# Reading a nanobody interface on an archaeal PIN domain

A proline sits in a loop of our target, an archaeal PIN domain-containing protein, flanked by an aspartate and a lysine. Nearby helices offer a mixture of aromatic and charged side chains. What should a nanobody place against such a surface?

Target sequence: MKLIVDANILFAGLIKEGSTAELLISDKLQLFAPEFLFAEFTKYKDVILRKTHRNEEEFNNFLETLKEQISVVPKKEITPFMDEADKISPDPKDTIYLALAIALKSNIWSNDGKLKQGQDKITIYSTVELIKKTNIIKTNL

Starting nanobody: QLQLVESGGGLVQAGGSMRLSCAASRNEGIQYMGWHRQAPGKQRELVAKIQFDWTFYADSVKGRFTISRDNTKNTVYLQMNSLKVEDTAVYYCAAFLILDDYTYWGQGTQVTVSS

Predicted starting complex, target first:
């Protein structure tokens, strides 16, 4: 299954108690992100560490793992779809992710309810929906 | 929370130039900064943005407007050249923090382009 991931999904993967990290490293999911997502995530490391209660080594190891699992897409491959995506985007922060989804004919993995309810052209899967749909994580822990 | 303060709006003649500024109250975690506008009776529309160090422009302003960011001052600028009457609107600054679920908006600044 092809899925675009946003910054909040990467953040949720750093939380020690959650199913998001297991989904992020699953070989049943083909994950994509905009080229600059990891650079932005690293740029704000101190804020992220404070909110996740992770140390720097855990953060770096997790990011290296994600860089192996997630395919980054160059800016130039996304740019042609930005105008189309802007017309359907419910919030200006979502346009890049919608443009990438149009470019790859892909779905988006996001827990953003406004993105899910504010447009109907791109399918948005929540983490809960992915767990149910893919059966990657056993639900009786 | 994040506060956004716009400045630089006002009255300008068609063909003229104007520079808008938007200062953010802090710099931590700002993934996105941009300008939107709303003309009377119309929906708010994207004008220009910087997200992940990408710049993006609406087709209606390409080649005329330039967005830039000064990270040391937590400020984004919109340089507007070759202004048209159709550019008349309230211009809103917007910002998004990497870990938040919502966009922060300024109060807006009026730009009026007279013929």
């Amino acid at each position: 299954m092809k899925l675009i991931v946003d910054a909040n999904i990467l953040f949720a993967g750093l939380i020690k108690e959650g199913s998001t990290a297991e989904l992020l490293i699953s070989d049943k999911l083909q994950l994509f992100a905009p080229e600059f997502l990891f650079a932005e995530f690293t740029k704000y490391k101190d804020v992220i560490l404070r909110k996740t209660h992770r140390n720097e080594e855990e953060f770096n190891n997790f990011l290296e793992t994600l860089k192996e699992q997630i395919s980054v897409v160059p800016k130039k491959e996304i740019t042609p779809f930005m105008d189309e995506a802007d017309k359907i985007s419910p919030d200006p922060k979502d346009t890049i992710y919608l443009a990438l989804a149009i470019a790859l004919k892909s779905n988006i993995w996001s827990n953003d309810g406004k993105l899910k309810q504010g447009q109907d052209k791109i399918t948005i899967y929540s983490t809960v929906e992915l767990i149910k749909k893919t059966n990657i994580i056993k639900t009786n822990l | 929370q994040l506060q956004l303060v716009e400045s630089g709006g006002g009255l300008v003649q068609a063909g003229g130039s104007m520079r808008l500024s938007c200062a953010a109250s802090r710099n931590e975690g700002i993934q996105y900064m941009g300008w939107h506008r709303q003309a009377p009776g119309k929906q708010r529309e994207l004008v220009a943005k910087i997200q992940f160090d990408w710049t993006f422009y609406a087709d209606s302003v390409k080649g005329r407007f330039t967005i830039s960011r000064d990270n040391t001052k937590n400020t984004v600028y919109l340089q507007m050249n070759s202004l048209k009457v159709e550019d008349t609107a309230v211009y809103y600054c917007a910002a998004f923090l990497i870990l938040d679920d919502y966009t922060y908006w300024g109060q807006g600044t009026q730009v009026t382009v007279s013929s």

Every structure and binding outcome here is predicted, and none is measured. Each step alters the best design so far, called the template. Changes are always in the binder, whose numbering is sequential and follows no antibody scheme.

## Step 1: I98Y and L99F

Q: In CDR3, Ile98 touches target Ala7, Glu40 and Phe41, while Leu99 meets target Phe11. Where does I98Y with L99F stand against the starting design?

A: Far ahead in predicted binding, and it becomes the template. Tyr98 hydrogen-bonds to target Glu40 and contacts Ala7, Phe11 and Tyr44. Phe99 meets target Phe11 and Lys51, its backbone bonding to Asn8. The rings may fill this helical surface better, though neither earns separate credit.

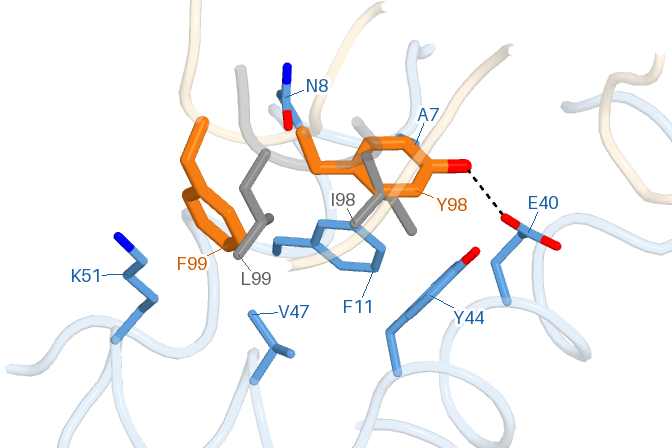
I98Y and L99F, with old side chains gray, new ones orange and target residues, including Phe11 and Glu40, blue. Here and below, any dashes link polar atoms that lie close in one sampled model; the discussion ignores those that don't recur across predictions.

## Step 2: W54Q and Y98D

Q: CDR2's Trp54 covers a target patch including Phe36, Lys75 and Ile96, and Tyr98 bonds to target Glu40. Is W54Q with Y98D stronger, weaker or unchanged?

A: Much weaker, by prediction, with no reliable placement. Losing both rings and putting an acid near Glu40 are plausible causes.

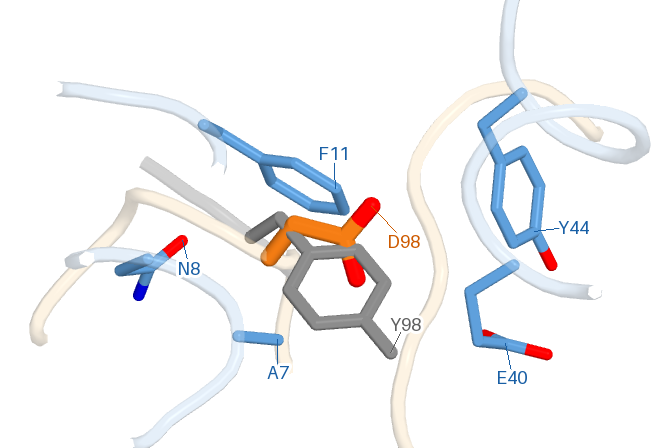
Y98D, laid onto the template's pose, near target Ala7 and Glu40.

## Step 3: K49L and T103Y

Q: CDR2's Lys49 bonds to the backbone of target Pro92, while CDR3's Thr103 grazes target Asp91. With K49L and T103Y, is binding up, down or flat?

A: Down, in the model. Tyr103 gains hydrogen bonds to target Asp91 and the Lys93 backbone, but Leu49 finds no lasting partner. The lost lysine bond may outweigh those gains.

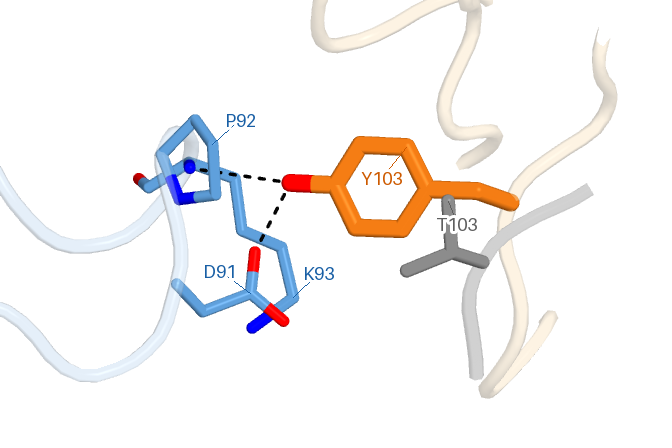
T103Y beside target Asp91, Pro92 and Lys93.

## Step 4: F52L and Y98L

Q: CDR2's Phe52 rests among target residues including Leu37, Glu40 and Ile96, and Tyr98 also engages Glu40. Do F52L and Y98L compromise binding?

A: No, predicted binding roughly matches the template, which stays. The nanobody shifts, bringing Leu52 against target Phe36 and Lys75, while Leu98 touches target Ala7 and Glu40. New CDR1 contacts may offset lost hydrogen bonds.

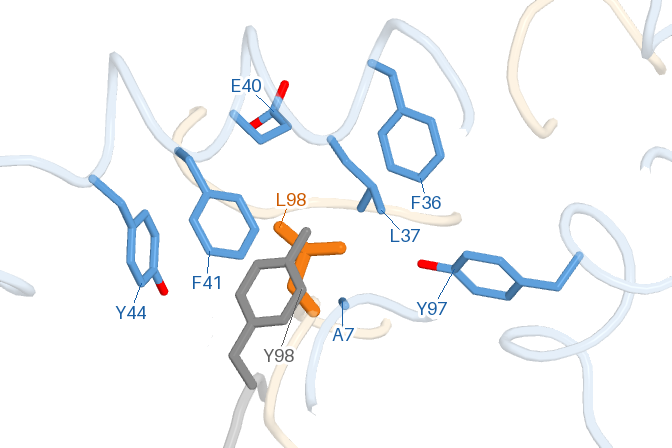
Y98L near target Ala7, Glu40 and Tyr44.

## Step 5: N27L and Q31L

Q: In CDR1, Asn27 brushes target Tyr44 and Val47, and Gln31 skims target Asn8, Lys93 and Tyr97. How is binding affected by N27L and Q31L?

A: Very negatively, with no dependable pose predicted. Such light contacts do not explain the loss; perhaps these polar residues support the loop's shape.

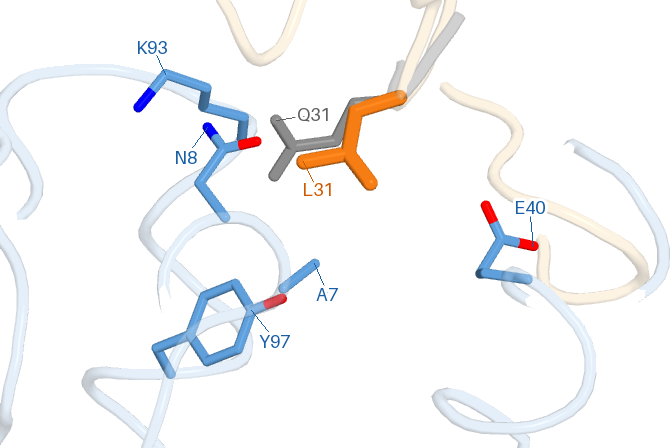
Q31L, overlaid on the template's pose, near target Asn8, Lys93 and Tyr97.

## Step 6: N27Y and Y32I

Q: Binder Asn27 lies at the interface edge, while Tyr32 leans on target Pro92 and Lys93. Where does N27Y with Y32I stand?

A: Far behind the template in the prediction, without a settled binding position. Either change could be responsible.

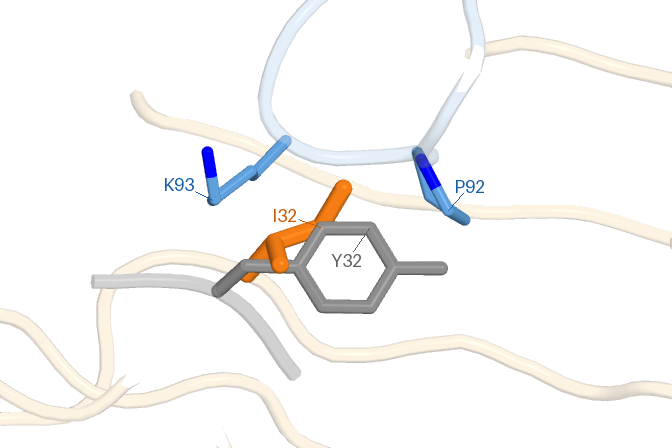
Y32I beside target Pro92 and Lys93.

## Step 7: G29W and Y32D

Q: Binder Gly29 just reaches target Tyr44 and Val47, and Tyr32 covers the target's proline loop. Is G29W with Y32D stronger, weaker or unchanged?

A: Predicted to be much weaker, and no convincing complex emerges. Tryptophan may crowd CDR1, or aspartate may sit poorly against the nonpolar proline ring.

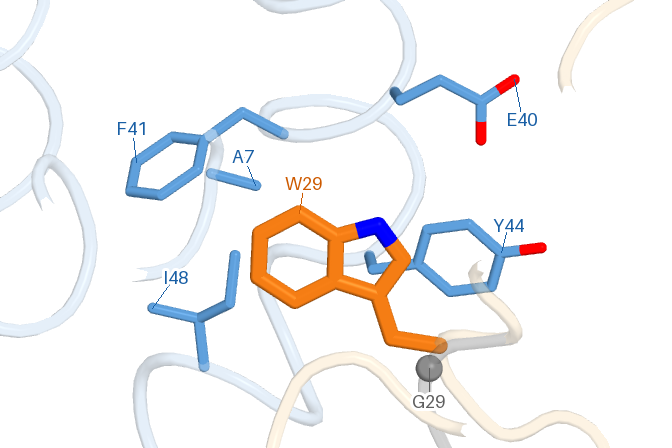
G29W near target Glu40, Phe41 and Tyr44.

## Step 8: W54Y and F96Y

Q: Binder Trp54 spans target Pro34 through Phe36, plus Lys75, Ile78 and Ile96. CDR3's Phe96 lines the proline loop. Up, down or flat for W54Y with F96Y?

A: Modelled binding goes down. Tyr54 loses target Pro34 and Glu35, and Tyr96 loses target Asp91 and Pro92, keeping Lys93. Thinner packing is a likely reason.

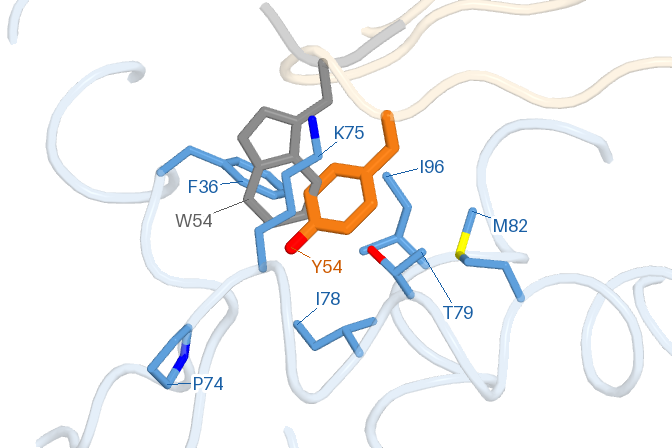
W54Y among target Phe36, Lys75, Ile78 and Ile96.

## Step 9: Y32V and F52E

Q: Binder Tyr32 contacts target Pro92 and Lys93, while Phe52 contacts target Pro34, Leu37, Glu40, Ile96 and Tyr97. Do Y32V and F52E compromise binding?

A: No, this is a predicted improvement and our new template. In a shifted pose, Val32 keeps Pro92, while Glu52 meets target Phe36 and forms a salt bridge with Lys75. Binder Lys49 now pairs with target Asp86. These charge pairs may outweigh Glu52's unfavorable closeness to Glu40.

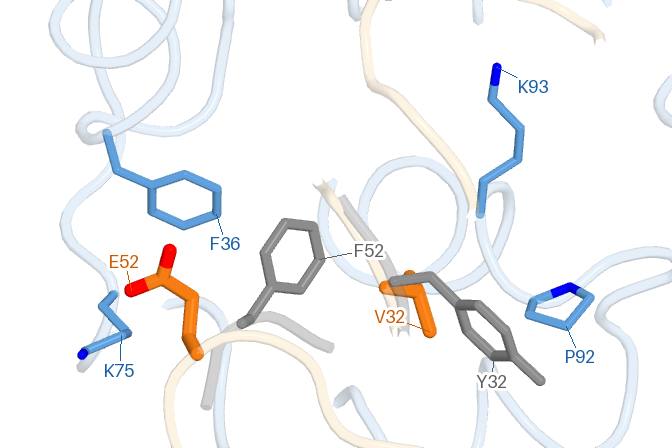
F52E and Y32V near target Lys75 and Pro92, with the old binder laid onto the new pose.

## Step 10: R26K and Y98F

Q: CDR1's Arg26 has no regular partner, and Tyr98 now lies against target Ala7, Phe36, Leu37 and Glu40. How do R26K and Y98F affect binding?

A: Negatively, the model says. Lys26 stays unengaged and Phe98 keeps the same neighbors. Binder Asp101 approaches the like-charged target Asp112, but otherwise the contacts explain little.

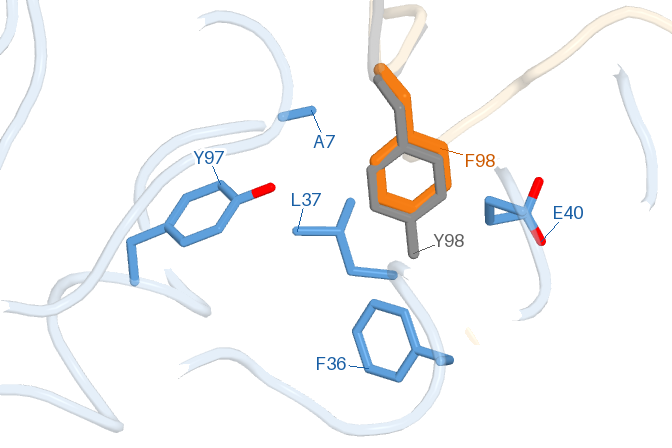
Y98F against target Ala7, Phe36, Leu37 and Glu40.

## Step 11: E52V and Y98H

Q: Binder Glu52 pairs with target Lys75, and Tyr98 occupies the patch around target Ala7. Where does E52V with Y98H stand?

A: Far behind the template, as computed. Val52 touches target Phe36 and Glu40 but cannot form the salt bridge. His98 bonds to Glu40 and meets target Tyr44, leaving Ala7, Phe36 and Leu37. Either loss could matter.

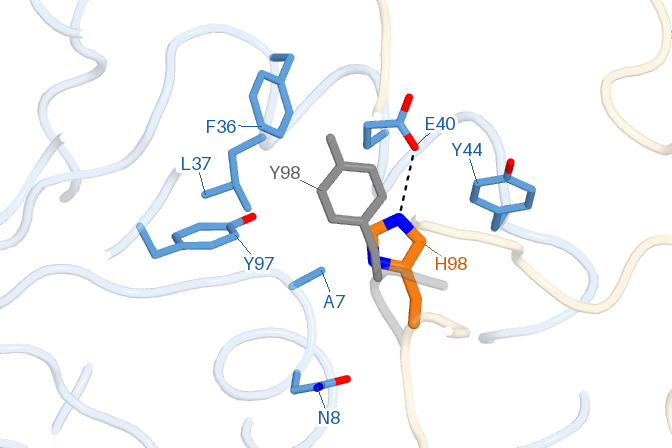
Y98H near target Ala7, Glu40 and Tyr44.

## Step 12: Y98L and F99H

Q: Binder Tyr98 and Phe99 share target Ala7 and Glu40, with Phe99 also reaching target Phe41 and Tyr44. Is Y98L with F99H stronger, weaker or unchanged?

A: Expected to be much weaker. Leu98 gives up target Phe36 and Leu37, and His99 touches target Phe11 and Tyr44. A smaller, more polar loop tip probably covers this surface poorly.

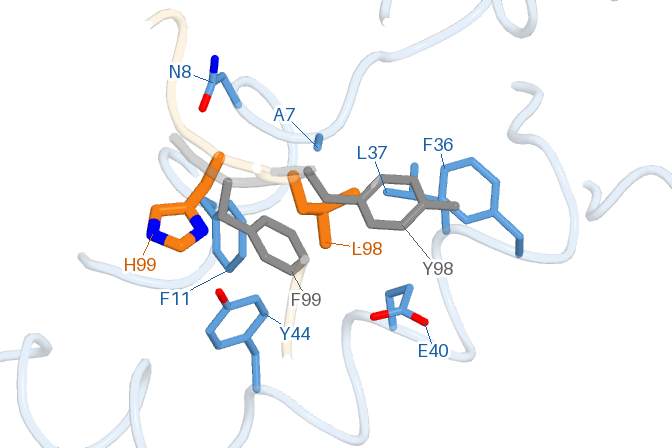
Y98L and F99H near target Ala7, Phe11 and Tyr44.

## Step 13: F96Y and Y98F

Q: Binder Phe96 rests on target Asp91 and Pro92, and Tyr98 on the target's Ala7 patch. Up, down or flat for F96Y with Y98F?

A: About flat in the prediction, so the template stays. Tyr96 contacts target Pro92 and Lys93, and Phe98 retains its partners, suggesting that a hydroxyl at 98 is not essential.

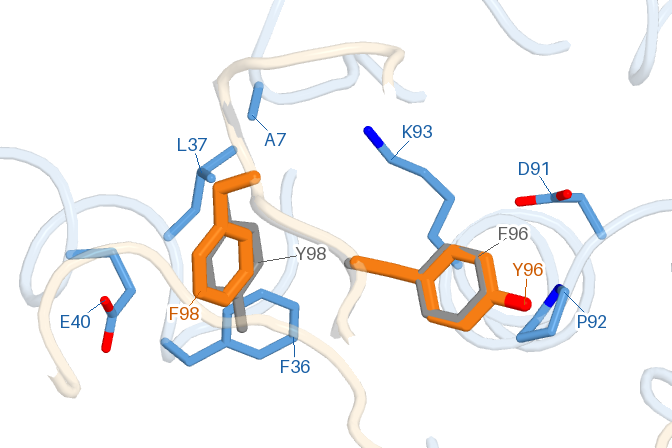
Y98F and F96Y with target Ala7, Glu40, Pro92 and Lys93.

## Step 14: G29L and Q31F

Q: Binder Gly29 grazes target Glu40 and Tyr44, while Gln31 bonds to the backbone of target Lys93. Do G29L and Q31F compromise binding?

A: Yes, severely, according to the model. Leu29 meets Tyr44, and Phe31 contacts target Phe36, Lys93 and Tyr97. Phenylalanine cannot supply glutamine's hydrogen bond, and its bulk may disturb CDR1.

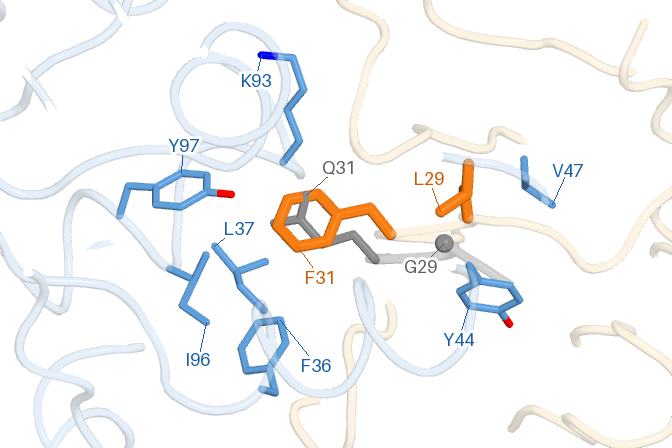
Q31F and G29L near target Phe36, Tyr44 and Lys93.

## Step 15: E52L and F56S

Q: Binder Glu52 pairs with target Lys75, and CDR2's Phe56 covers target Met82 and Asp86. How is binding affected by E52L and F56S?

A: It isn't, really, by prediction, and the template stays. Leu52 touches target Phe36, Ser56 hydrogen-bonds to Asp86, and binder Glu28 pairs with target Arg50. The salt bridge from position 52 therefore seems replaceable.

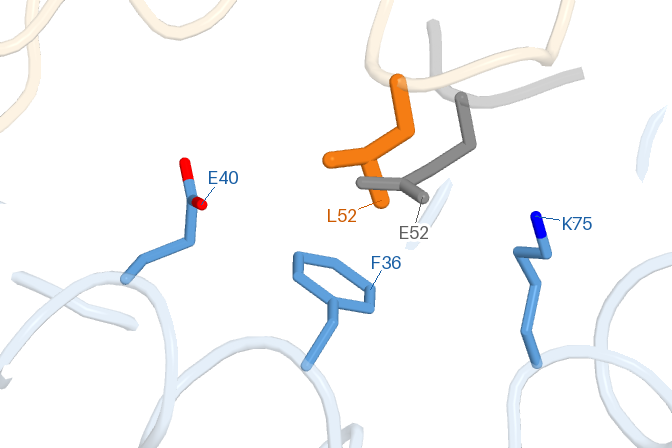
E52L near target Phe36, Glu40 and Lys75.

## Step 16: E28R and F56W

Q: CDR1's Glu28 leans on target Tyr44, and Phe56 on target Met82 and Asp86. Where does E28R with F56W stand?

A: Its predicted binding is about level with the template, which we keep. Arg28 contacts target Tyr44 and Val47, and Trp56 retains Asp86. Both positions appear tolerant.

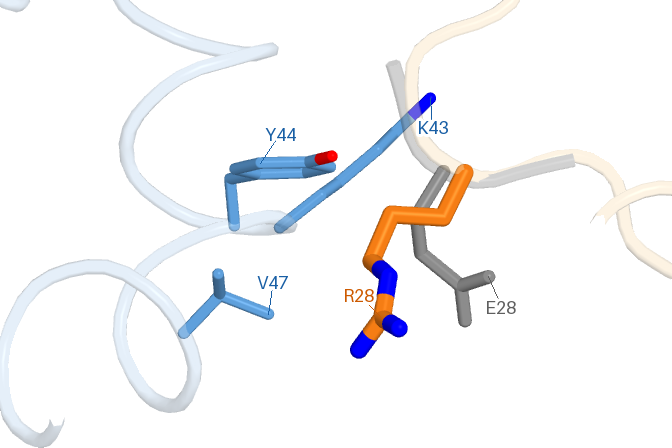
E28R beside target Lys43, Tyr44 and Val47.

## Step 17: K49I and Y98L

Q: Binder Lys49 pairs with target Asp86, bonds to Thr95 and touches Pro92. Tyr98 fills the target's Ala7 patch. Is K49I with Y98L stronger, weaker or unchanged?

A: Much weaker, as modelled. The nanobody moves, with Ile49 against target Ile96 and Leu98 against target Ala7, Glu40 and Tyr44. Losing lysine's polar bonds probably contributes, echoing step 3.

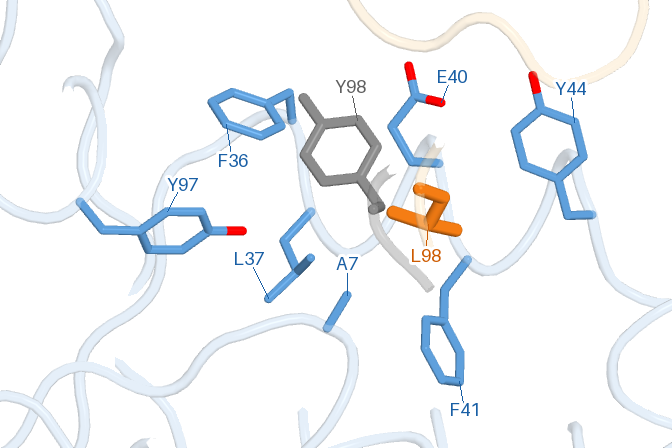
Y98L among target Ala7, Glu40 and Tyr44.

## Step 18: G29L and Y98I

Q: Binder Gly29 skims target Glu40 and Tyr44, while Tyr98 contacts target Ala7, Phe36, Leu37 and Glu40. Up, down or flat for G29L with Y98I?

A: Predicted binding goes up, and both changes are kept. Leu29 rests on Tyr44, Ile98 holds Ala7, Phe36 and Glu40, and binder Lys49 regains its bond to the target's Pro92 backbone. Added nonpolar contact may help. Since leucine is accommodated at 29, Q31F looks the likelier culprit in step 14.

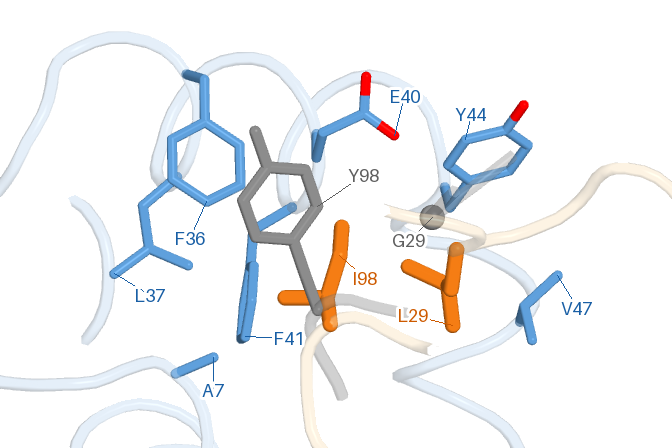
Y98I and G29L near target Ala7, Phe36, Glu40 and Tyr44.

## What this target wants

The best design overall comes from step 18 and is predicted to bind far better than the start. It carries G29L, Y32V, F52E and L99F, with position 98 back at isoleucine.

Final sequence: QLQLVESGGGLVQAGGSMRLSCAASRNELIQVMGWHRQAPGKQRELVAKIQEDWTFYADSVKGRFTISRDNTKNTVYLQMNSLKVEDTAVYYCAAFLIFDDYTYWGQGTQVTVSS

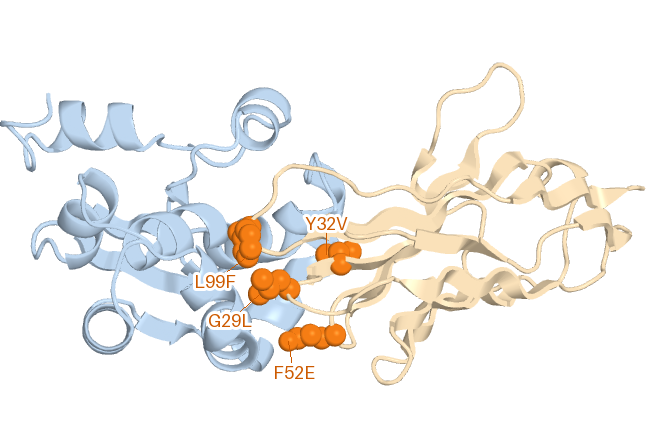
The final complex, with the target pale blue, the binder pale orange and side chains that differ from the start as orange spheres.

Because changes come in pairs, preferences at single positions remain inferences. Around the target's proline loop, the predictions favor polar anchors: binder Lys49 for target Asp86, Thr95 and the Pro92 backbone, and binder Gln31 for the backbone of target Lys93. Binder Val32 and Phe96 supply nonpolar cover for the proline.

On the helices, they favor hydrophobic side chains: Trp54 against target Lys75, Met82 and Ile96, Leu29 against target Tyr44, isoleucine or tyrosine at 98 against target Ala7 and Phe36, and Phe99 against target Phe11. Binder positions 28, 52 and 56 accept more varied chemistry.

The predictions argue against making binder positions 27, 31 or 49 hydrophobic, shrinking Trp54, placing aspartate at 32 or 98, or putting histidine at 98 or 99.